The target is the transcriptional regulator SarA/SarZ/Rot-like helix-turn-helix domain-containing protein from Mammaliicoccus sciuri.

Target sequence: MKVEEFIEYELHRKIFLTPIKDNYQLTRDELLLLGIFQKFDYINEVYLTDFIYLANKYQLHYTKPLKSLASKNFFKKKRLIEDERTVILYDINYRKINDIFNHINSEIFN

Starting nanobody, numbered sequentially along the chain: QVQLVESGGGLVQAGGSLRLSCAASGSTFSDEPIGWYRQAPGKQRELVAAIFVSGNTNYADSVKGRFTLSRDNAKNTVYLQMNSLKPEDTAVYYCNVLFGDDYWGQGTQVTVSS

Modelled complex:
């Protein structure tokens, strides 16, 4: 990708983000975090610290969008019985995530 | 880019054990979460286990309790200990960086006979 193509994408990214927000009620930050979930590929229990490690590696905002995604039933949180400081993301709705990404690819990105 | 080489596969009877190795070159190995994937004929490649820099491990439900992932940073190697193997575990096994490029090694064949 040439730098001019990157600049053109950045100047016009609303073409993609507006219909995603309108059709799925997902912000850019939420969509990016759903991409992180996909990398765990149907693993049902994910350590919050591992998820945050990946989010931080890519300099993603995660606190508010992760809370928002939980309220939208994309996943649940629990603390380990043996160590309450350890938080596990579980019941991750991979089918919902994958269905949304497939619809975005076919309906918005073509 | 980190080069990853899989080894340790073979033919084993159901209920048996194998230990797979994922050997890497370069210092970036210790900074990256490593995943073991498998692909059976005619099926999509699936993530079965992942290990993070912290030592945290994550497993697919189909292998949880039977497979154990460990890391030896001094040897730049990740190990997948596979116990209580089932015919359904028969596949080519690959290791890769979780967020890496689409570079896949030759993999290592695991065949579990009944």
């Amino acid at each position: 990708m040439k730098v001019e193509e990157f600049i053109e994408y950045e100047l016009h990214r609303k073409i993609f983000l507006t219909p995603i927000k309108d059709n799925y009620q997902l912000t850019r930050d939420e969509l990016l975090l759903l991409g992180i979930f996909q990398k765990f590929d149907y693993i049902n229990e994910v350590y919050l610290t591992d998820f945050i490690y990946l989010a931080n590696k890519y300099q993603l905002h995660y606190t508010k969008p992760l809370k928002s995604l939980a309220s939208k039933n994309f996943f649940k949180k629990k603390r380990l019985i043996e160590d309450e400081r350890t938080v596990i993301l579980y019941d991750i709705n991979y089918r919902k995530i994958n269905d949304i990404f497939n619809h975005i690819n076919s309906e918005i990105f073509n | 880019q980190v080069q990853l080489v899989e080894s340790g596969g073979g033919l084993v009877q159901a209920g048996g054990s194998l230990r797979l190795s994922c050997a890497a070159s370069g210092s970036t190995f210790s900074d990256e979460p490593i995943g073991w994937y498998r692909q059976a004929p005619g099926k999509q490649r699936e993530l079965v286990a992942a290990i993070f820099v912290s030592g945290n491990t994550n497993y697919a439900d189909s292998v949880k309790g039977r497979f154990t992932l460990s890391r030896d940073n001094a040897k730049n190697t990740v190990y997948l200990q596979m116990n209580s193997l089932k015919p359904e575990d028969t596949a080519v096994y690959y290791c890769n960086v979780l967020f890496g490029d689409d570079y896949w090694g030759q993999g290592t064949q695991v065949t579990v006979s009944s």

All structures and binding effects described here are computed predictions, and none has been measured.

The first step changes phenylalanine 52 to lysine in the binder's CDR2, and the variant ranks lower than the starting design. Phe52 rests against the target's Phe40, Asp50, Tyr53 and Leu54, whereas the lysine variant cannot be placed reliably. Lysine could in principle pair with the aspartate, but this largely nonpolar patch appears better served by a ring.

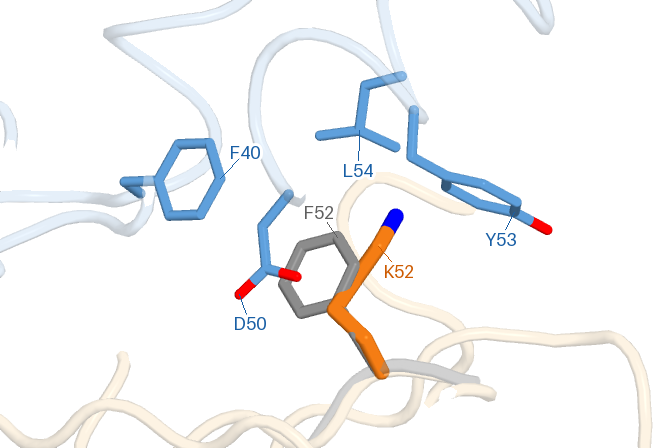
Phenylalanine 52 (gray) to lysine (orange), laid onto the earlier pose, with the target's Phe40, Asp50, Tyr53 and Leu54 in blue. Only one of the repeated predictions is pictured each time, with dashes for its possible hydrogen bonds; only those that persist from model to model count as bonds in the text.

The next step combines aspartate 31 to tryptophan in CDR1 with phenylalanine 52 to glutamine and serine 54 to arginine in CDR2. It also ranks lower. Originally, binder Asp31 makes a backbone hydrogen bond with target Tyr53, and binder Ser54 grazes target Asp50. The variant has no dependable pose, and although losing the Phe52 ring is a plausible cause, the three effects cannot be separated.

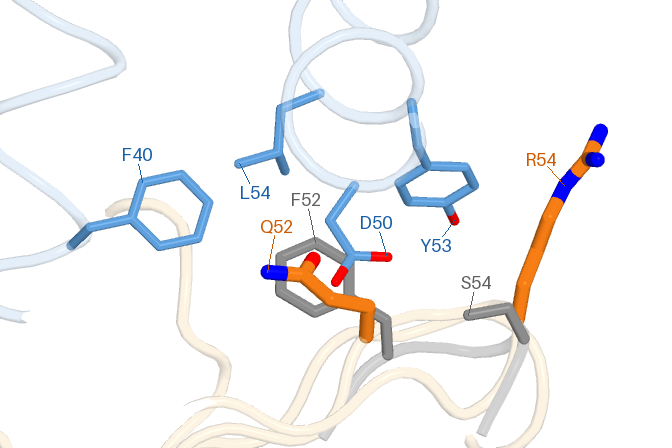
Phenylalanine 52 to glutamine and serine 54 to arginine, laid onto the earlier pose beside the target's Phe40, Asp50, Tyr53 and Leu54.

Pairing phenylalanine 52 to tyrosine with leucine 98 to isoleucine, in CDR3, gives a design that ranks lower. Binder Leu98 only brushes target Lys39, and both mutations are conservative, yet the modelled complex becomes uncertain. The added hydroxyl may be hard to accommodate, or the branching of isoleucine may disturb CDR3.

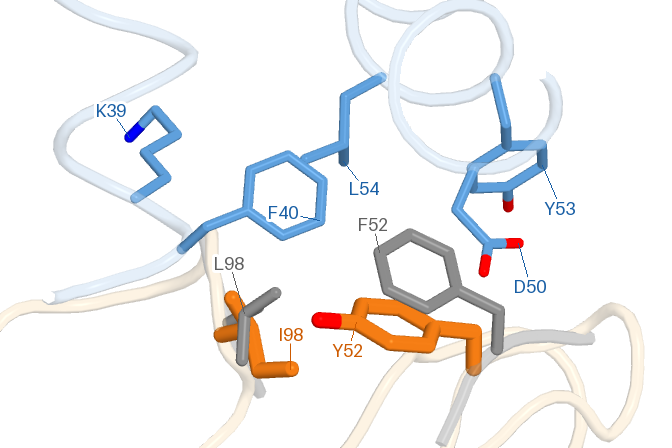
Phenylalanine 52 to tyrosine and leucine 98 to isoleucine, with the target's Lys39, Phe40, Asp50, Tyr53 and Leu54.

Changing threonine 57 to alanine, alone in CDR2, produces a variant that ranks higher and becomes the best design so far. Both side chains lie at the fringe of the interface, scarcely reaching target Tyr47, so the contacts do not explain the gain. Ala57 is carried forward.

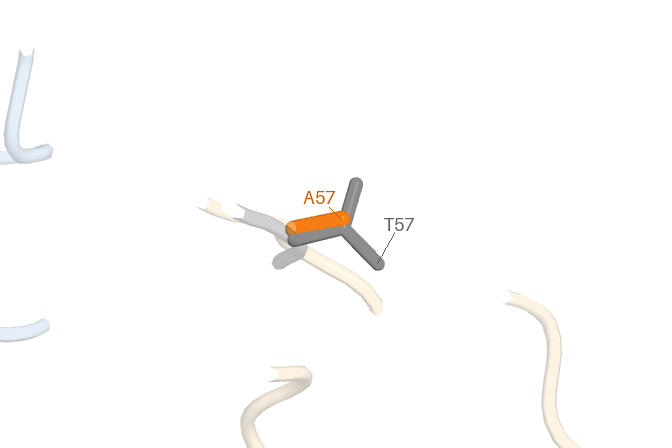
Threonine 57 to alanine, with no target residue close enough to be drawn.

With aspartate 31 to histidine, phenylalanine 52 to tryptophan and asparagine 56 to serine, the design ranks far lower than the best so far. Before the change, Asn56 in CDR2 lies against target Tyr47 and hydrogen bonds to target Asp50. Afterwards, no convincing arrangement emerges. Tryptophan may be too large for the phenylalanine's place, and serine too short to stand in for the amide.

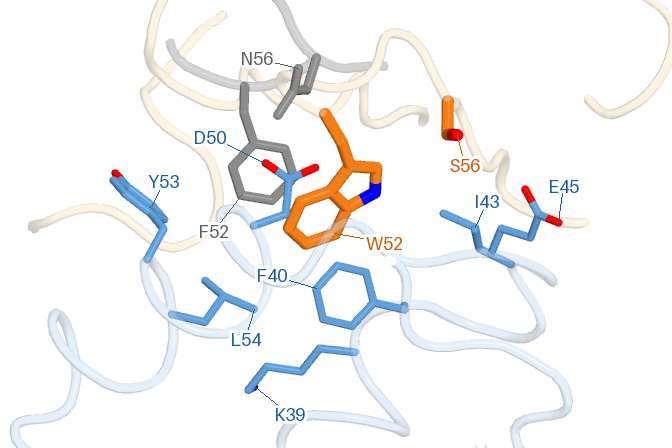
Phenylalanine 52 to tryptophan and asparagine 56 to serine, among target residues including Phe40, Asp50, Tyr53 and Leu54.

A step that takes proline 33 to aspartate in CDR1 and phenylalanine 99 to glutamine in CDR3 ranks far lower. Binder Pro33 normally sits against target Tyr53, and binder Phe99 against target Lys39 and Leu54. Both mutations trade a nonpolar ring for a polar group that is costly to bury, which may be why the variant finds no reliable position.

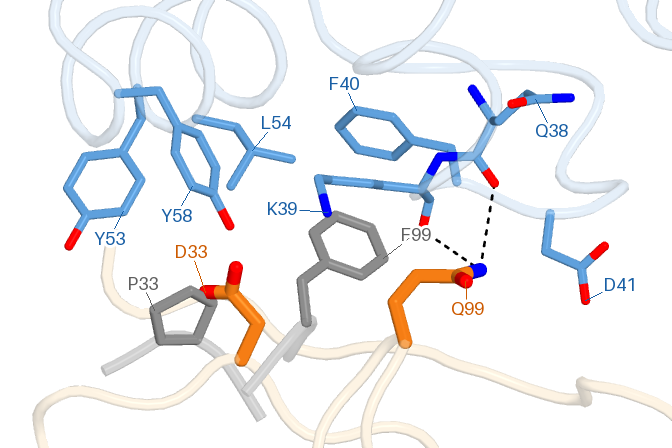
Proline 33 to aspartate and phenylalanine 99 to glutamine, with target residues including Lys39, Tyr53, Leu54 and Tyr58.

Phenylalanine 52 to tryptophan returns, now with asparagine 56 to aspartate, and the pair ranks far lower. The new contacts are too uncertain to read. Aspartate keeps the shape of asparagine but loses its hydrogen bond donor and would bring a negative charge next to target Asp50. That repulsion could add to any crowding from the larger ring.

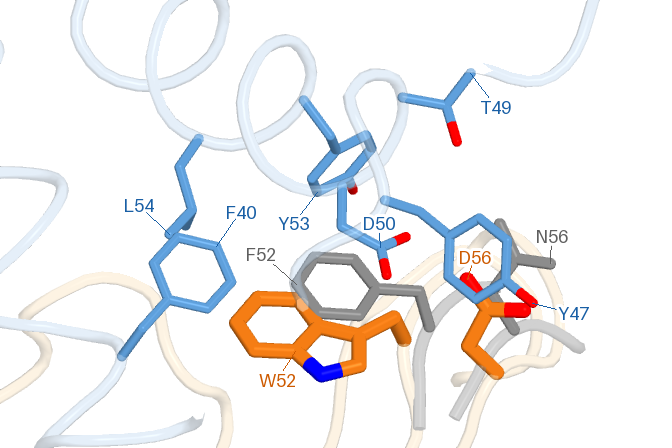
Phenylalanine 52 to tryptophan and asparagine 56 to aspartate, with the target's Phe40, Tyr47, Thr49, Asp50, Tyr53 and Leu54.

The following step makes three mutations: proline 33 to alanine, alanine 57 to serine and, also in CDR2, tyrosine 59 to lysine. The result ranks lower. Ala33 hardly reaches the target's Tyr53, where proline fitted closely, and the binder's unchanged Asn56 loses its hydrogen bond to target Asp50. Binder positions 57 and 59 remain marginal, near target Tyr47 and Ile43 respectively. Either weakened interaction could contribute.

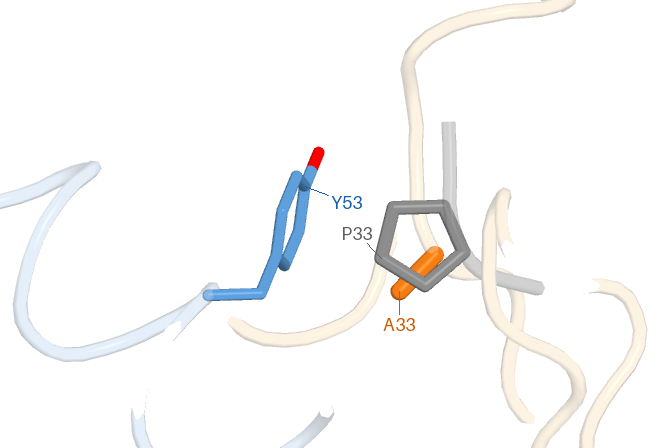
Proline 33 to alanine, beside the target's Tyr53.

Together, valine 53 to proline and serine 54 to alanine in CDR2 and leucine 98 to phenylalanine in CDR3 rank higher, and all three are carried forward. In the preceding model, neither Val53 nor Leu98 holds a steady contact. Now Pro53 meets target Tyr53, and Phe98 lies against target Lys39, Phe40 and Leu54. The neighbouring binder residue Phe99 gains contacts with target Ile36 and Tyr58, while Ala54 gives up a faint contact with target Asp50. Broader nonpolar packing probably explains the gain, though no single mutation can be credited.

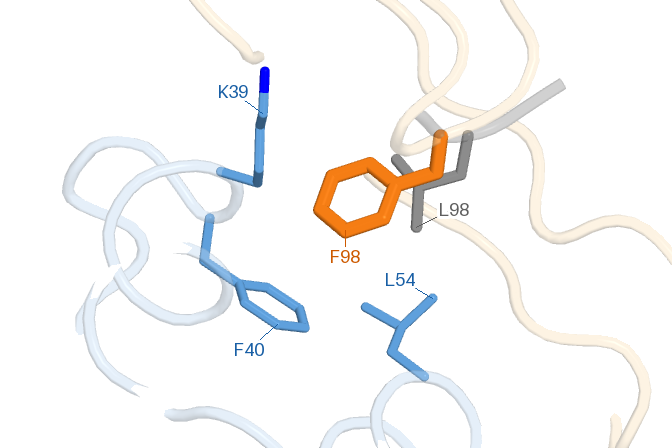
Leucine 98 to phenylalanine, with the target's Lys39, Phe40 and Leu54.

Against this new best design so far, aspartate 31 to asparagine with phenylalanine 52 to aspartate ranks far lower. No trustworthy pose remains. Asparagine could in principle keep the backbone hydrogen bond to target Tyr53, so suspicion falls more on binder position 52, where a short carboxylate would leave the nonpolar patch uncovered and face target Asp50.

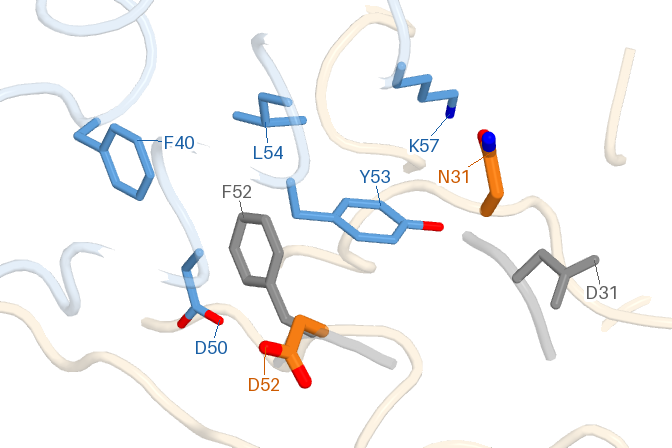
Aspartate 31 to asparagine and phenylalanine 52 to aspartate, laid onto the earlier pose with the target's Phe40, Asp50, Tyr53, Leu54 and Lys57.

When asparagine 56 to isoleucine is joined by phenylalanine 98 to tryptophan, the design ranks far lower. At this stage binder Asn56 hydrogen bonds to target Thr49 and Asp50, which an isoleucine side chain cannot do. Tryptophan may also overfill the space beside target Lys39, Phe40 and Leu54. Both explanations are tentative, since the variant's placement is unresolved.

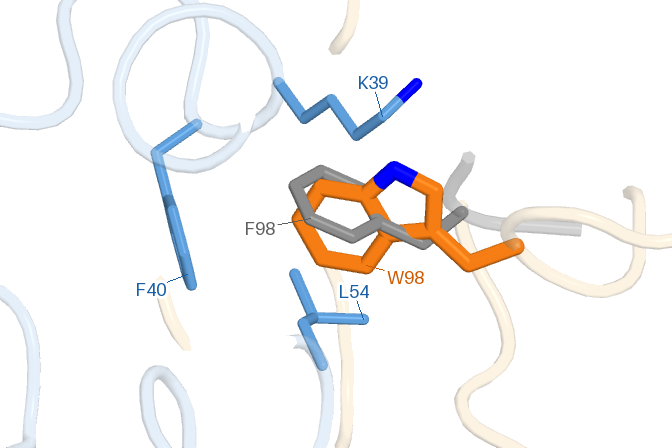
Phenylalanine 98 to tryptophan, with the target's Lys39, Phe40 and Leu54.

The single mutation of tyrosine 59 to phenylalanine ranks about the same and is not kept. Tyrosine skims target Ile43, and phenylalanine skims both that residue and the adjacent Asn44. The hydroxyl seems to contribute little at this edge of the interface.

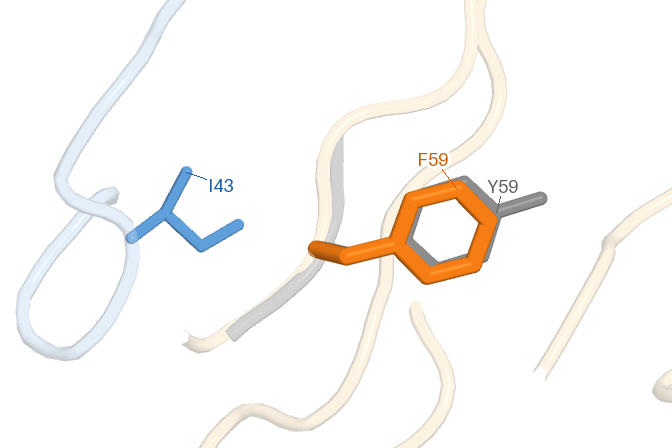
Tyrosine 59 to phenylalanine, near the target's Ile43.

Mutating proline 53 to arginine leaves the design ranking lower. Either residue lies against the target's Tyr53, so no lost contact accounts for the difference. Proline restricts the backbone and may help hold CDR2 in shape, whereas arginine is long, charged and flexible.

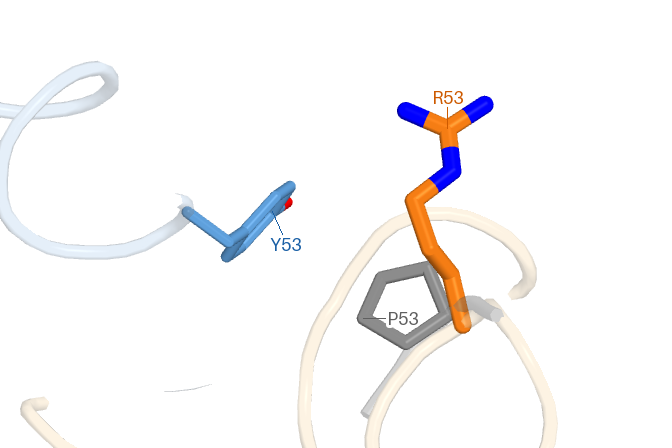
Proline 53 to arginine, beside the target's Tyr53.

Next come asparagine 56 to tyrosine and alanine 57 to proline, which together rank lower. Binder Tyr56 still leans on target Tyr47, but a backbone hydrogen bond with target Asp50 replaces the asparagine's bonds to target Thr49 and Asp50. Pro57, like alanine, only brushes target Tyr47. The reduced polar network may be responsible, or proline may strain the backbone here.

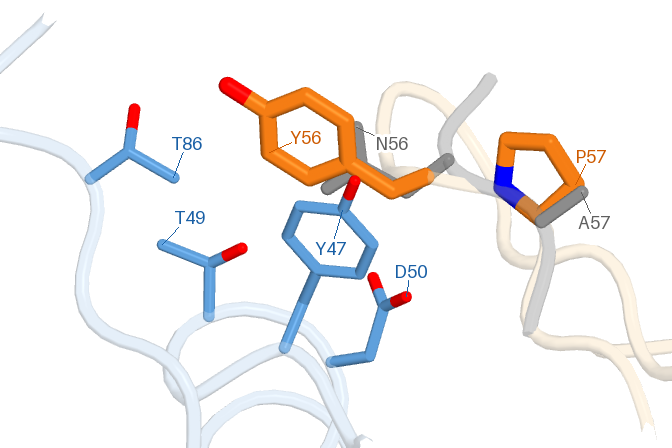
Asparagine 56 to tyrosine and alanine 57 to proline, with the target's Tyr47, Thr49, Asp50 and Thr86.

A step combining alanine 54 to serine with tyrosine 59 to methionine ranks higher, and both mutations are kept. The restored Ser54 hydrogen bonds to target Asp50, where alanine had no lasting contact, while Met59 stays as peripheral to target Ile43 as tyrosine was. A hydroxyl suits a carboxylate and offers a plausible explanation. However, binder Asn56 now bonds only to target Thr49, and methionine may have an effect of its own.

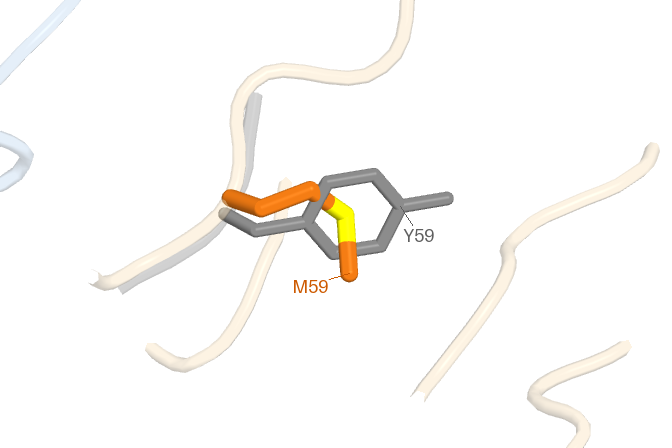
Tyrosine 59 to methionine, with no target residue close enough to be drawn.

The combination of proline 33 to leucine, proline 53 to phenylalanine and asparagine 56 to valine ranks far lower and is discarded. Both binder prolines rest on target Tyr53, and binder Asn56 touches target Tyr47 while bonding to target Thr49. Their replacements yield no credible complex, perhaps because bulkier residues crowd target Tyr53 and valine lacks a polar group.

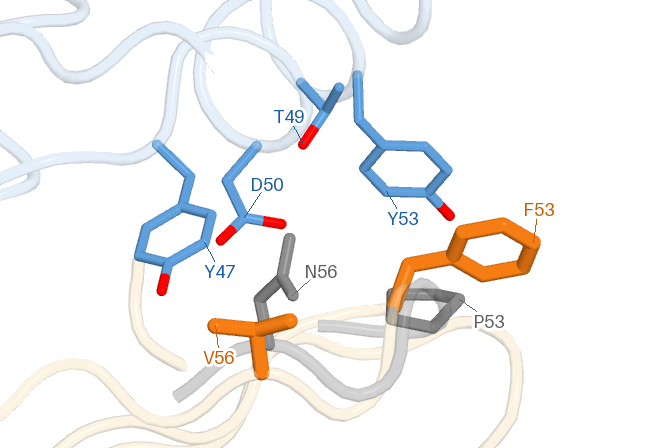
Proline 53 to phenylalanine and asparagine 56 to valine, with the target's Tyr47, Thr49, Asp50 and Tyr53.

The best design overall carries valine 53 to proline, threonine 57 to alanine, tyrosine 59 to methionine and leucine 98 to phenylalanine. It ranks far higher than the starting nanobody, and its interface is predicted with moderate confidence.

Final sequence: QVQLVESGGGLVQAGGSLRLSCAASGSTFSDEPIGWYRQAPGKQRELVAAIFPSGNANMADSVKGRFTLSRDNAKNTVYLQMNSLKPEDTAVYYCNVFFGDDYWGQGTQVTVSS

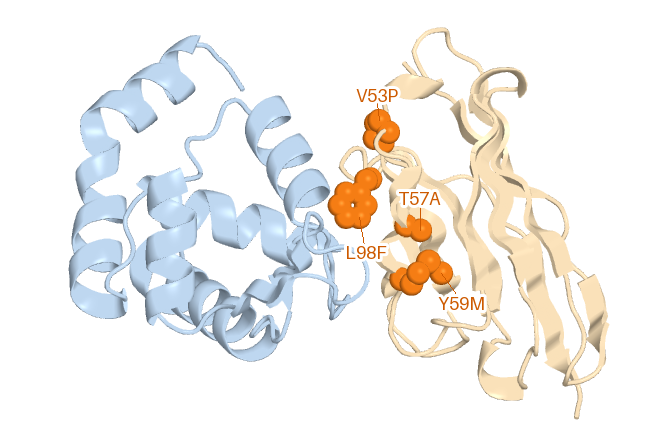
The whole final complex, with the target pale blue, the binder pale orange and the side chains that differ from the start as orange spheres.

The predictions favor a binder that covers the target's helical surface around Lys39, Phe40, Tyr53 and Leu54 with nonpolar rings. Phenylalanine suits binder position 52, where every variant with a replacement ranks lower, although only lysine is tested alone. The binder's Phe98 and Phe99 extend this packing, and its compact Pro33 and Pro53 meet target Tyr53. Around target Thr49 and Asp50, the preference is for small, neutral hydrogen bond donors, supplied by binder Ser54, Asn56 and Asn58. At the margin, alanine is favored over threonine at binder position 57, while position 59 accepts phenylalanine or methionine.

The binder's Asp31 retains its backbone hydrogen bond to target Tyr53. Other modelled contacts are never probed by mutation: binder Glu32 and Lys64 form salt bridges with target Lys57 and Glu45 respectively, framework Leu47 lies against target Phe40, Asp41 and Ile43, and framework Asp61 hydrogen bonds to target Asn44.

The predictions disfavor charged or polar replacements for the binder's packing rings, larger rings at positions 52 and 98, and the loss of the amide at position 56. Most of these cautions rest on combined mutations, so they apply less firmly to any one substitution.